Client: The site I have in mind features a phenylalanine on a target loop, with lysines nearby. The target is a competence protein from Bacillaceae: MDQLYIEKFLIRRETLCIMPFSNLFGERHAEIVGLEDESVLVKGPPHEVMNDSLQQLGSNLKGAMKGTKKVLGKVSMPPVRLCGLQDMFWFPHKAPFHEDTVWFSLHGIEDVAAIGVNKCAVLLINGKTVHLDISEKLFKNRMARAESYKYRIEKATGRTLTYLYNPPAGFKISE

My starting minibinder has 81 residues: MTKEEAREQIDELYEDYKNGQISEKNLIDEYISILVFFLFDYFDDDFPTEEFYKLLTKRVKKFSSLEETLKFIEEIVDSIN

Predicted structure:
């Protein structure tokens, strides 16, 4: 009630992770961590932020997860593709609907290290560290699923577009 | 996800737990996720997935042992065709 939250947020290449946030009234929202130091508060829990961004891109969370299953098969916490051409593959560290779930951009992760039994630290490319109550092994399994999905999509789709140059730079147009 | 795929994931996680690779709390969270995602795959898009996840989580918290949780999860997986 005392704090303003952005109601619509489009995940961009500069977005690194989406963390759950509960305000003083117990309302569940999200904190967006980006390349810049300032974080942004967004209305609704992280999975709703993911779903809304996917909807703005012409998909939705359920559809994206079904698509991942078709490519990877048996996965319980599938990563999702927001945009393959911009290298935007995202994954949850726990079940998508778990209240503690943090969503990560695959490209935004610099390193992962154990910091205790069933605890790990995720170093983001902006230098910020996120501490999680899961083991390094479990987190790396989730990250590996996203890497495998990205690899398979890149292999299957390849590069199929021809560049279009602007005049006067000698533009070439494929039919 | 098929019944066989769900059972394989359950068994693999249990082995990880026995070997000290994951905590009991994280194991239970993974089991609930497997069940929810198995049911999500079985039912159509109108299924209230988030509400069902909350109901399953609440039900599982009432169990007194990991064995009861596993039995509950496996019985649901086995009951779906």
């Amino acid at each position: 009630m005392d704090q303003l939250y952005i109601e619509k947020f489009l995940i961009r290449r500069e977005t690194l992770c989406i963390m759950p946030f509960s305000n003083l009234f117990g309302e569940r929202h999200a904190e967006i961590v980006g390349l810049e130091d300032e974080s942004v508060l967004v209305k609704g829990p992280p999975h709703e932020v993911m779903n809304d961004s996917l909807q703005q891109l012409g998909s939705n969370l359920k559809g994206a997860m079904k698509g991942t299953k078709k490519v990877l098969g048996k996965v319980s916490m599938p990563p999702v593709r927001l945009c393959g051409l911009q290298d935007m593959f995202w994954f949850p560290h726990k079940a998508p609907f778990h209240e503690d779930t943090v969503w990560f951009s695959l490209h935004g992760i610099e390193d992962v290290a154990a910091i205790g039994v069933n605890k790990c630290a995720v170093l983001l490319i902006n230098g910020k560290t996120v501490h999680l109550d899961i083991s390094e092994k479990l987190f790396k399994n989730r990250m590996a699923r996203a890497e495998s999905y990205k690899y398979r999509i890149e292999k299957a789709t390849g590069r199929t577009l021809t560049y279009l140059y602007n005049p006067p730079a000698g533009f070439k147009i494929s039919e | 996800m098929t019944k066989e795929e769900a059972r394989e994931q359950i068994d693999e996680l249990y082995e990880d737990y026995k070997n000290g690779q994951i905590s009991e709390k994280n194991l239970i969270d993974e089991y609930i996720s497997i069940l929810v995602f198995f049911l999500f795959d079985y039912f159509d898009d109108d299924f209230p997935t988030e509400e069902f996840y909350k109901l399953l989580t609440k039900r599982v918290k009432k169990f007194s042992s990991l064995e009861e949780t596993l039995k509950f999860i496996e019985e649901i997986v086995d009951s779906i065709n």

Consultant: That phenylalanine is the target's F97. Every structure and outcome here is a computed estimate, and none is measured. Swaps always name binder residues, and each design is compared with the running best.

Client: Suppose someone swaps in E30→D. Is that an upgrade for binding?

Consultant: Yes, a predicted upgrade, and it becomes the running best. In helix 2, D30 keeps glutamate's contact with the target's M77 and salt bridge to R142, and adds a hydrogen bond to the A95 backbone. The shorter acid seems to fit better, though contacts also shift elsewhere.

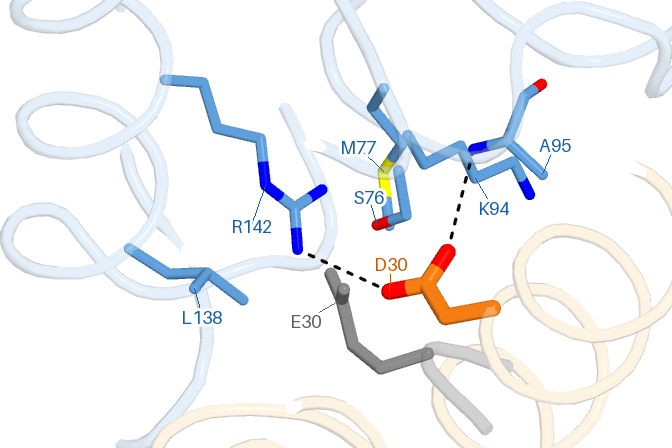
E30→D near the target's M77, A95 and R142, with the old side chain gray, the new one orange and target residues blue. In every panel, a dashed line is a polar contact in that particular model; the discussion ignores those that don't recur across predictions.

Client: Tell me if F47→E compromises binding.

Consultant: Yes, predicted binding is compromised, and no reliable pose emerges. This loop residue hydrogen-bonds to the target's K62 through its backbone, which glutamate could also do, so that contact doesn't explain the loss.

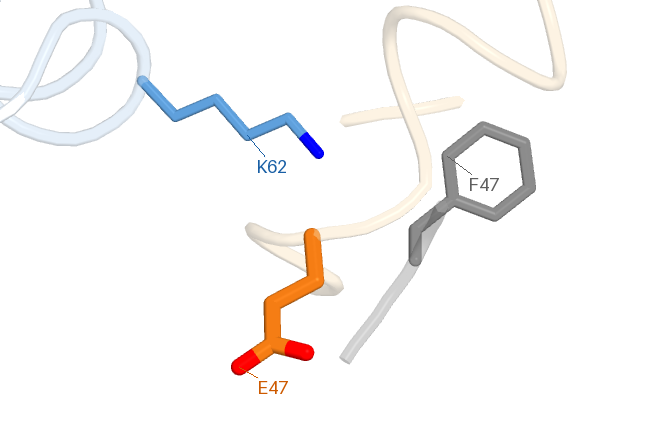
F47→E near the target's K62.

Client: Should I prioritize Q9→W when choosing which binders to make?

Consultant: No, deprioritize it; predicted binding falls. From helix 1, glutamine hydrogen-bonds to the target's S76 and K74 backbone. Tryptophan lies against K74, V75 and S76 without those bonds, apparently a poor trade.

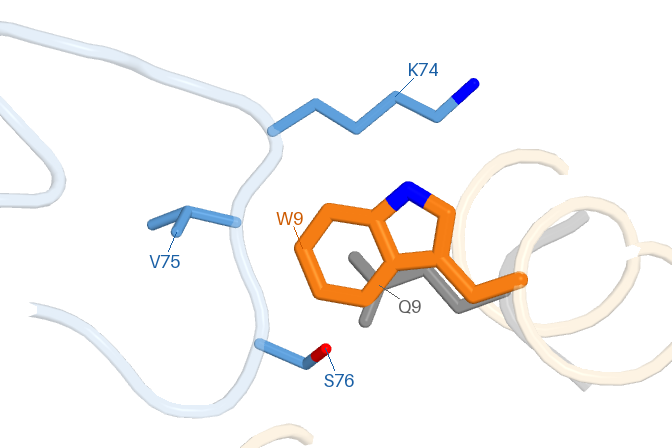
Q9→W beside the target's K74, V75 and S76.

Client: Is D41→Q expected to be affinity-enhancing or affinity-reducing?

Consultant: Expected to be reducing, with the binder's placement uncertain. D41, in helix 2, forms a salt bridge with the target's K69. Neutral glutamine cannot, which may contribute.

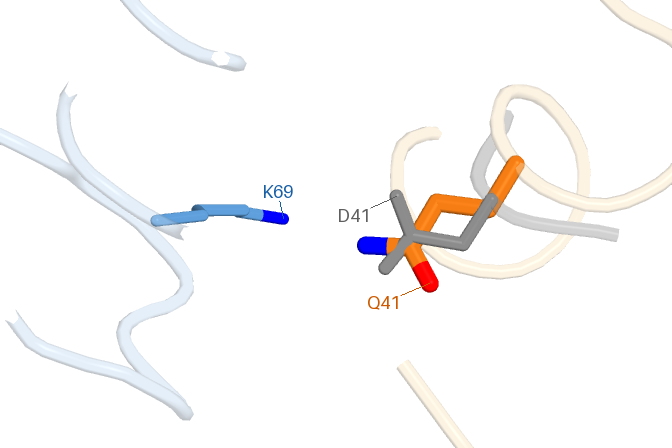
D41→Q near the target's K69.

Client: Does K25→D + N26→D help or hurt?

Consultant: It hurts badly in the prediction, leaving no trustworthy pose. Early in helix 2, K25 sits near the target's like-charged K94, so an acid looks sensible. But N26 hydrogen-bonds to K94 and D133, and aspartate there might repel D133. Neither swap can be blamed alone.

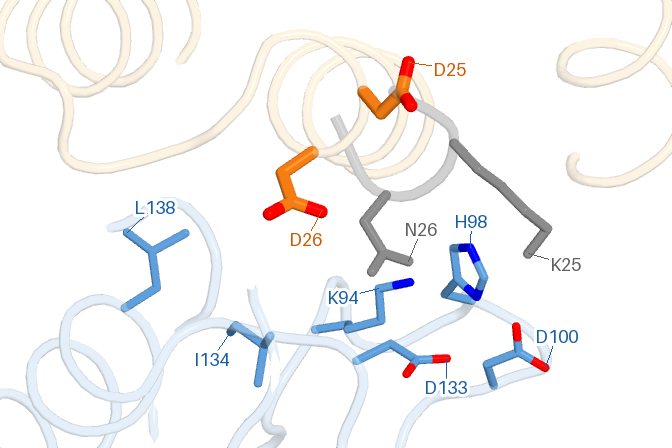
K25→D + N26→D near the target's K94, D100 and D133.

Client: Is the L13→H variant worth synthesizing if my goal is tighter binding?

Consultant: Probably not; predicted binding looks unchanged. Leucine in helix 1 only grazes the target's R142. Histidine gains a hydrogen bond to S76, but polar contacts lapse elsewhere, including the binder's D30 salt bridge, perhaps cancelling the gain.

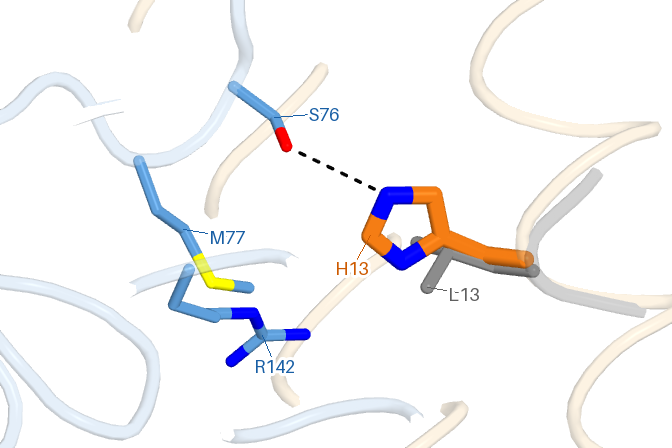
L13→H near the target's S76, M77 and R142.

Client: Would I34→H be an upgrade?

Consultant: No, the model makes it more of a wash. Isoleucine in helix 2 rests on the target's S76, which histidine hardly reaches. The binder's D41 also loses its salt bridge, so neither contact seems essential.

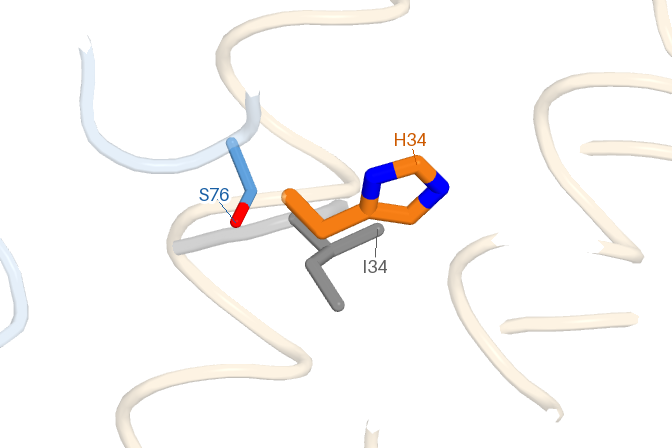
I34→H beside the target's S76.

Client: Tell me whether F37→E compromises binding.

Consultant: Yes, computed binding suffers, and the pose becomes doubtful. From helix 2, the ring covers the target's M65, S76, P78 and P96. That largely nonpolar patch probably makes a poor home for a charge.

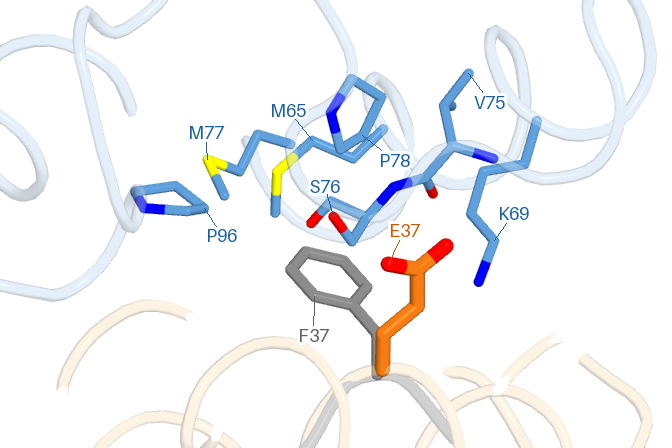
F37→E laid onto the earlier design's pose, near the target's M65, S76, P78 and P96.

Client: Should I prioritize Q21→E + D44→E?

Consultant: No particular reason; predicted binding is unchanged. Both are in loops. E21 preserves glutamine's hydrogen bonds with the target's S135, some through its backbone, and its contact with K137. E44 gives up aspartate's salt bridge to K66, at no evident net cost.

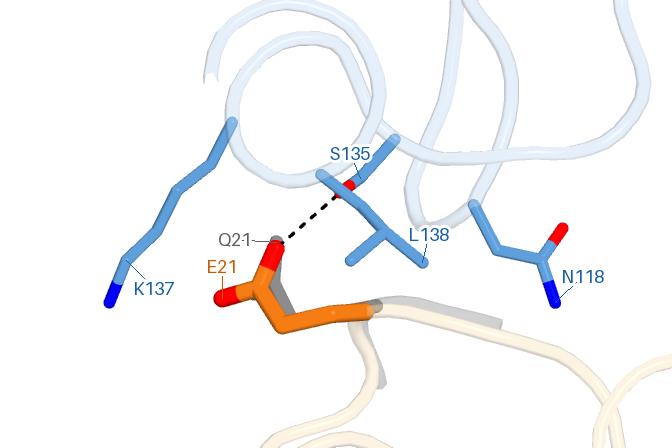
Q21→E beside the target's S135 and K137.

Client: Is S33→M expected to enhance or reduce affinity?

Consultant: Expected to do neither. Serine in helix 2 touches the target's A95, while methionine also reaches M77, P96 and F97. The binder's F37 loses P96, however, so some packing may simply change hands.

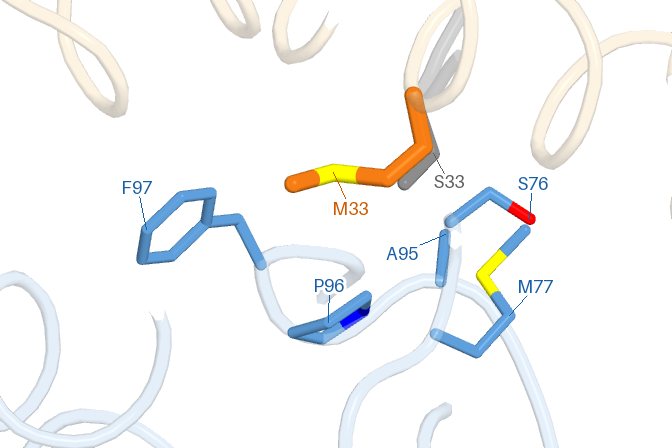
S33→M among the target's M77, A95, P96 and F97.

Client: Does T57→M help or hurt?

Consultant: It helps greatly in the prediction and joins the running best. Threonine in helix 3 has no lasting target contact, and methionine merely brushes the target's H98. The contacts don't explain so large a gain.

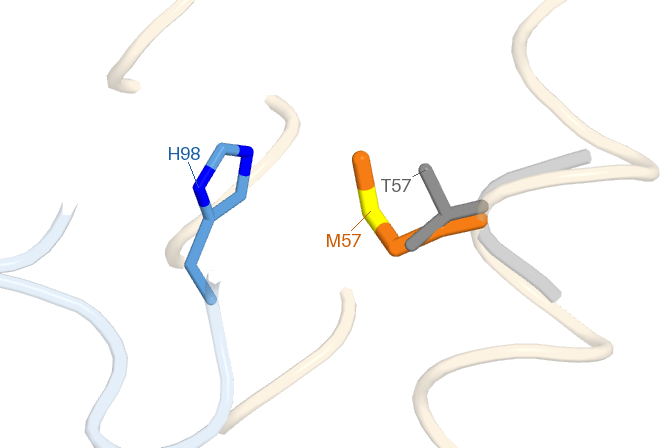
T57→M near the target's H98.

Client: Is S33→F worth synthesizing for tighter binding?

Consultant: Yes, likely worth it; predicted binding improves, and the swap carries forward. Serine touches the target's A95 and, in this design, hydrogen-bonds to the S76 backbone. Phenylalanine instead contacts M65, M77, P78, A95, P96 and F97. A broad, rigid ring plausibly fills this nonpolar hollow better than flexible methionine.

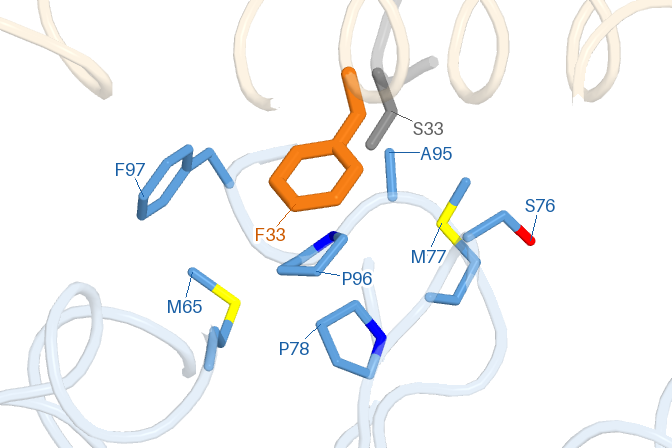
S33→F among the target's M65, M77, P78, A95, P96 and F97.

Client: Suppose someone swaps in E5→L + E50→K. Is that an upgrade?

Consultant: No, a predicted downgrade. In helix 1, position 5 goes from skimming the target's K69 to leaning on K74. In helix 3, K50 keeps F97 but loses glutamate's hydrogen bond and packing with H47. Despite relieving repulsion from the target's E48, the pair adds positive charge against a lysine-rich site, which may hurt.

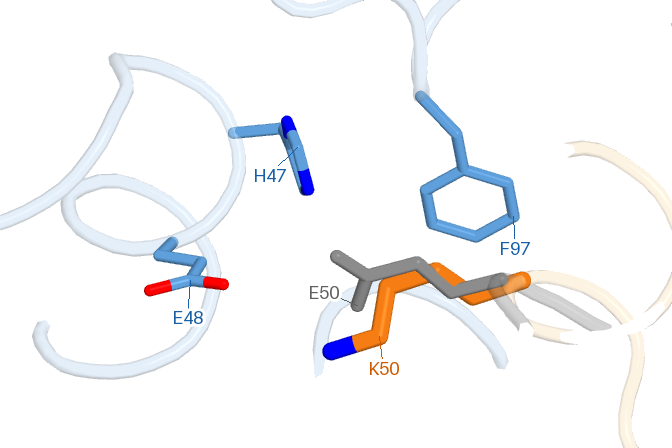
E50→K near the target's H47, E48 and F97.

Client: Tell me if S23→Y compromises binding.

Consultant: Yes, modelled binding weakens. The loop serine scarcely meets the target's N118, whereas tyrosine lies against N118 and D133. The extra contact doesn't explain the drop, though bulk may suit this polar edge poorly.

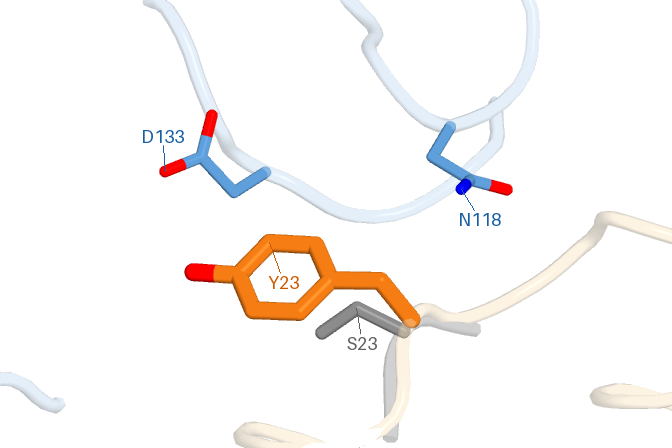
S23→Y beside the target's N118 and D133.

Client: Should I prioritize Q21→D + F47→M?

Consultant: Yes, prioritize it; predicted binding rises, and both swaps enter the running best. D21 retains the hydrogen bonds to the target's S135 but leaves K137, while M47 drops the backbone bond to K62. Elsewhere, the binder's Q9 gains hydrogen bonds to S76, which may help. Neither swap can take sole credit.

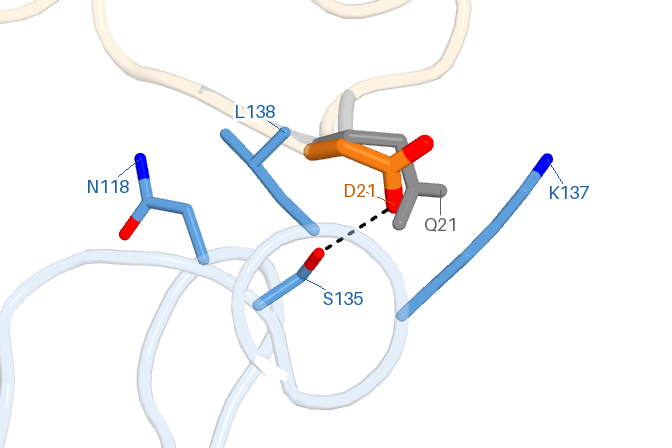
Q21→D near the target's S135 and K137.

Client: Is I22→A + F40→W expected to be enhancing or reducing?

Consultant: Expected to be strongly reducing. In the loop, alanine keeps little of isoleucine's contact with the target's L138. In helix 2, F40 touches K62, M65, K66 and F97, but tryptophan keeps only the lysines. Losing nonpolar packing in both places could account for it.

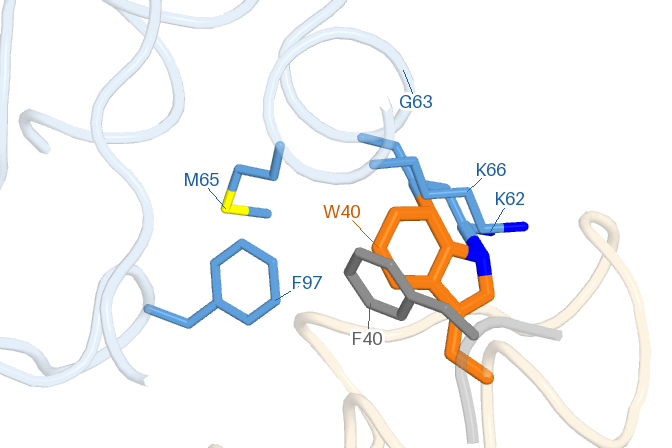
F40→W near the target's K62, M65, K66 and F97.

Client: Does I34→T + F40→W help or hurt?

Consultant: The prediction is that it hurts. Threonine loosens isoleucine's contact with the target's S76 and M77. Tryptophan holds K62 and M65 but loses K66 and, again, F97. The larger ring looks suspect, although it never appears as a lone swap.

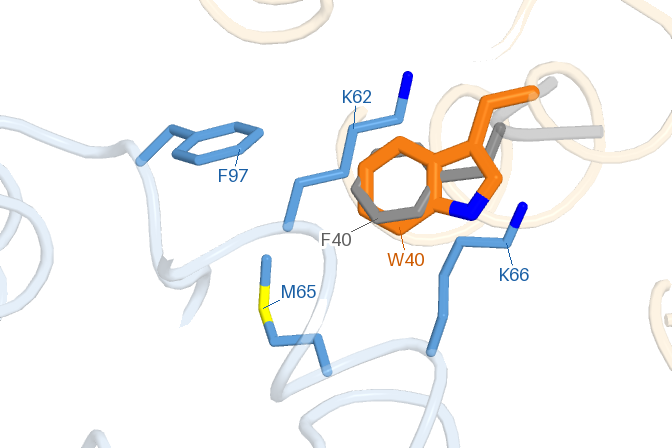
F40→W beside the target's K62, M65, K66 and F97.

Client: Is F37→Q worth making if I want tighter binding?

Consultant: No, it is predicted to bind worse. The ring now spans the target's M65, K69, V75, S76 and P78, while glutamine only grazes K69 and P78. Neutral glutamine and charged glutamate both fall short, suggesting that the lost packing matters.

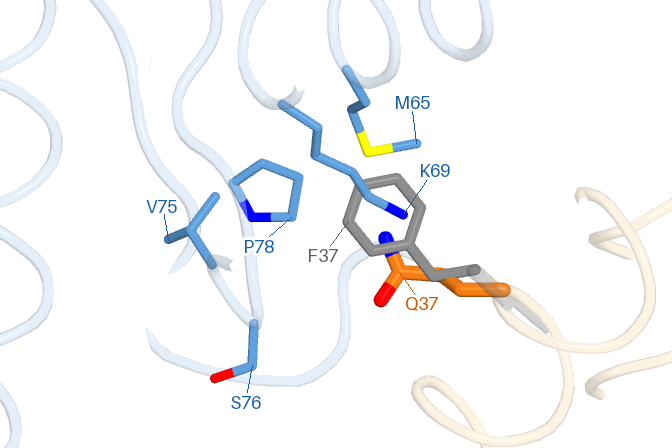
F37→Q near the target's M65, K69, V75, S76 and P78.

Client: Which design comes out best overall?

Consultant: The one carrying Q21→D + E30→D + S33→F + F47→M + T57→M. It is predicted to bind far better than the start, with a confidently modelled interface. Its sequence is: MTKEEAREQIDELYEDYKNGDISEKNLIDDYIFILVFFLFDYFDDDMPTEEFYKLLMKRVKKFSSLEETLKFIEEIVDSIN

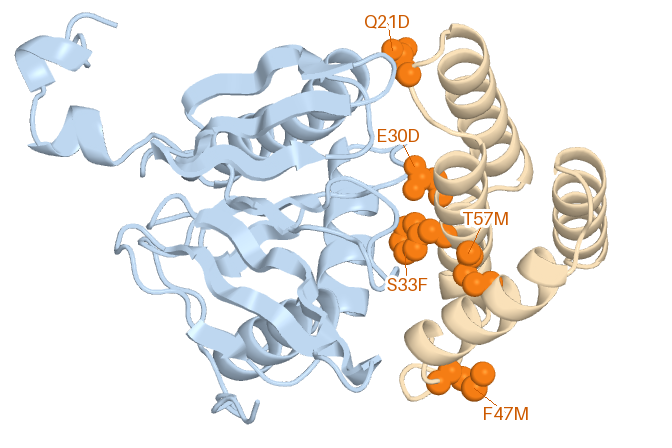
The final complex, with the target pale blue, the binder pale orange and side chains that differ from the start as orange spheres.

Client: What does this target want from a binder?

Consultant: The predictions favor a nonpolar center, with binder phenylalanines at 33, 37 and 40 covering the target's M65, M77, P78 and F97. The binder's Y53 also lies against F97, and I22 against L138. Methionine is favored at 57, for unclear reasons.

Around that center, they favor compact polar partners: binder Q9 for the target's S76, D21 for S135, N26 for K94 and D133, and D30 for R142 and the A95 backbone. Acids at binder positions 5, 8 and 29 meet target lysines, and keeping D41 looks prudent.

They disfavor polar side chains at 37, glutamate at 47, tryptophan at 9, tyrosine at 23, acids at 25 and 26 together, and probably tryptophan at 40. Added contact alone is no guarantee of better predicted binding.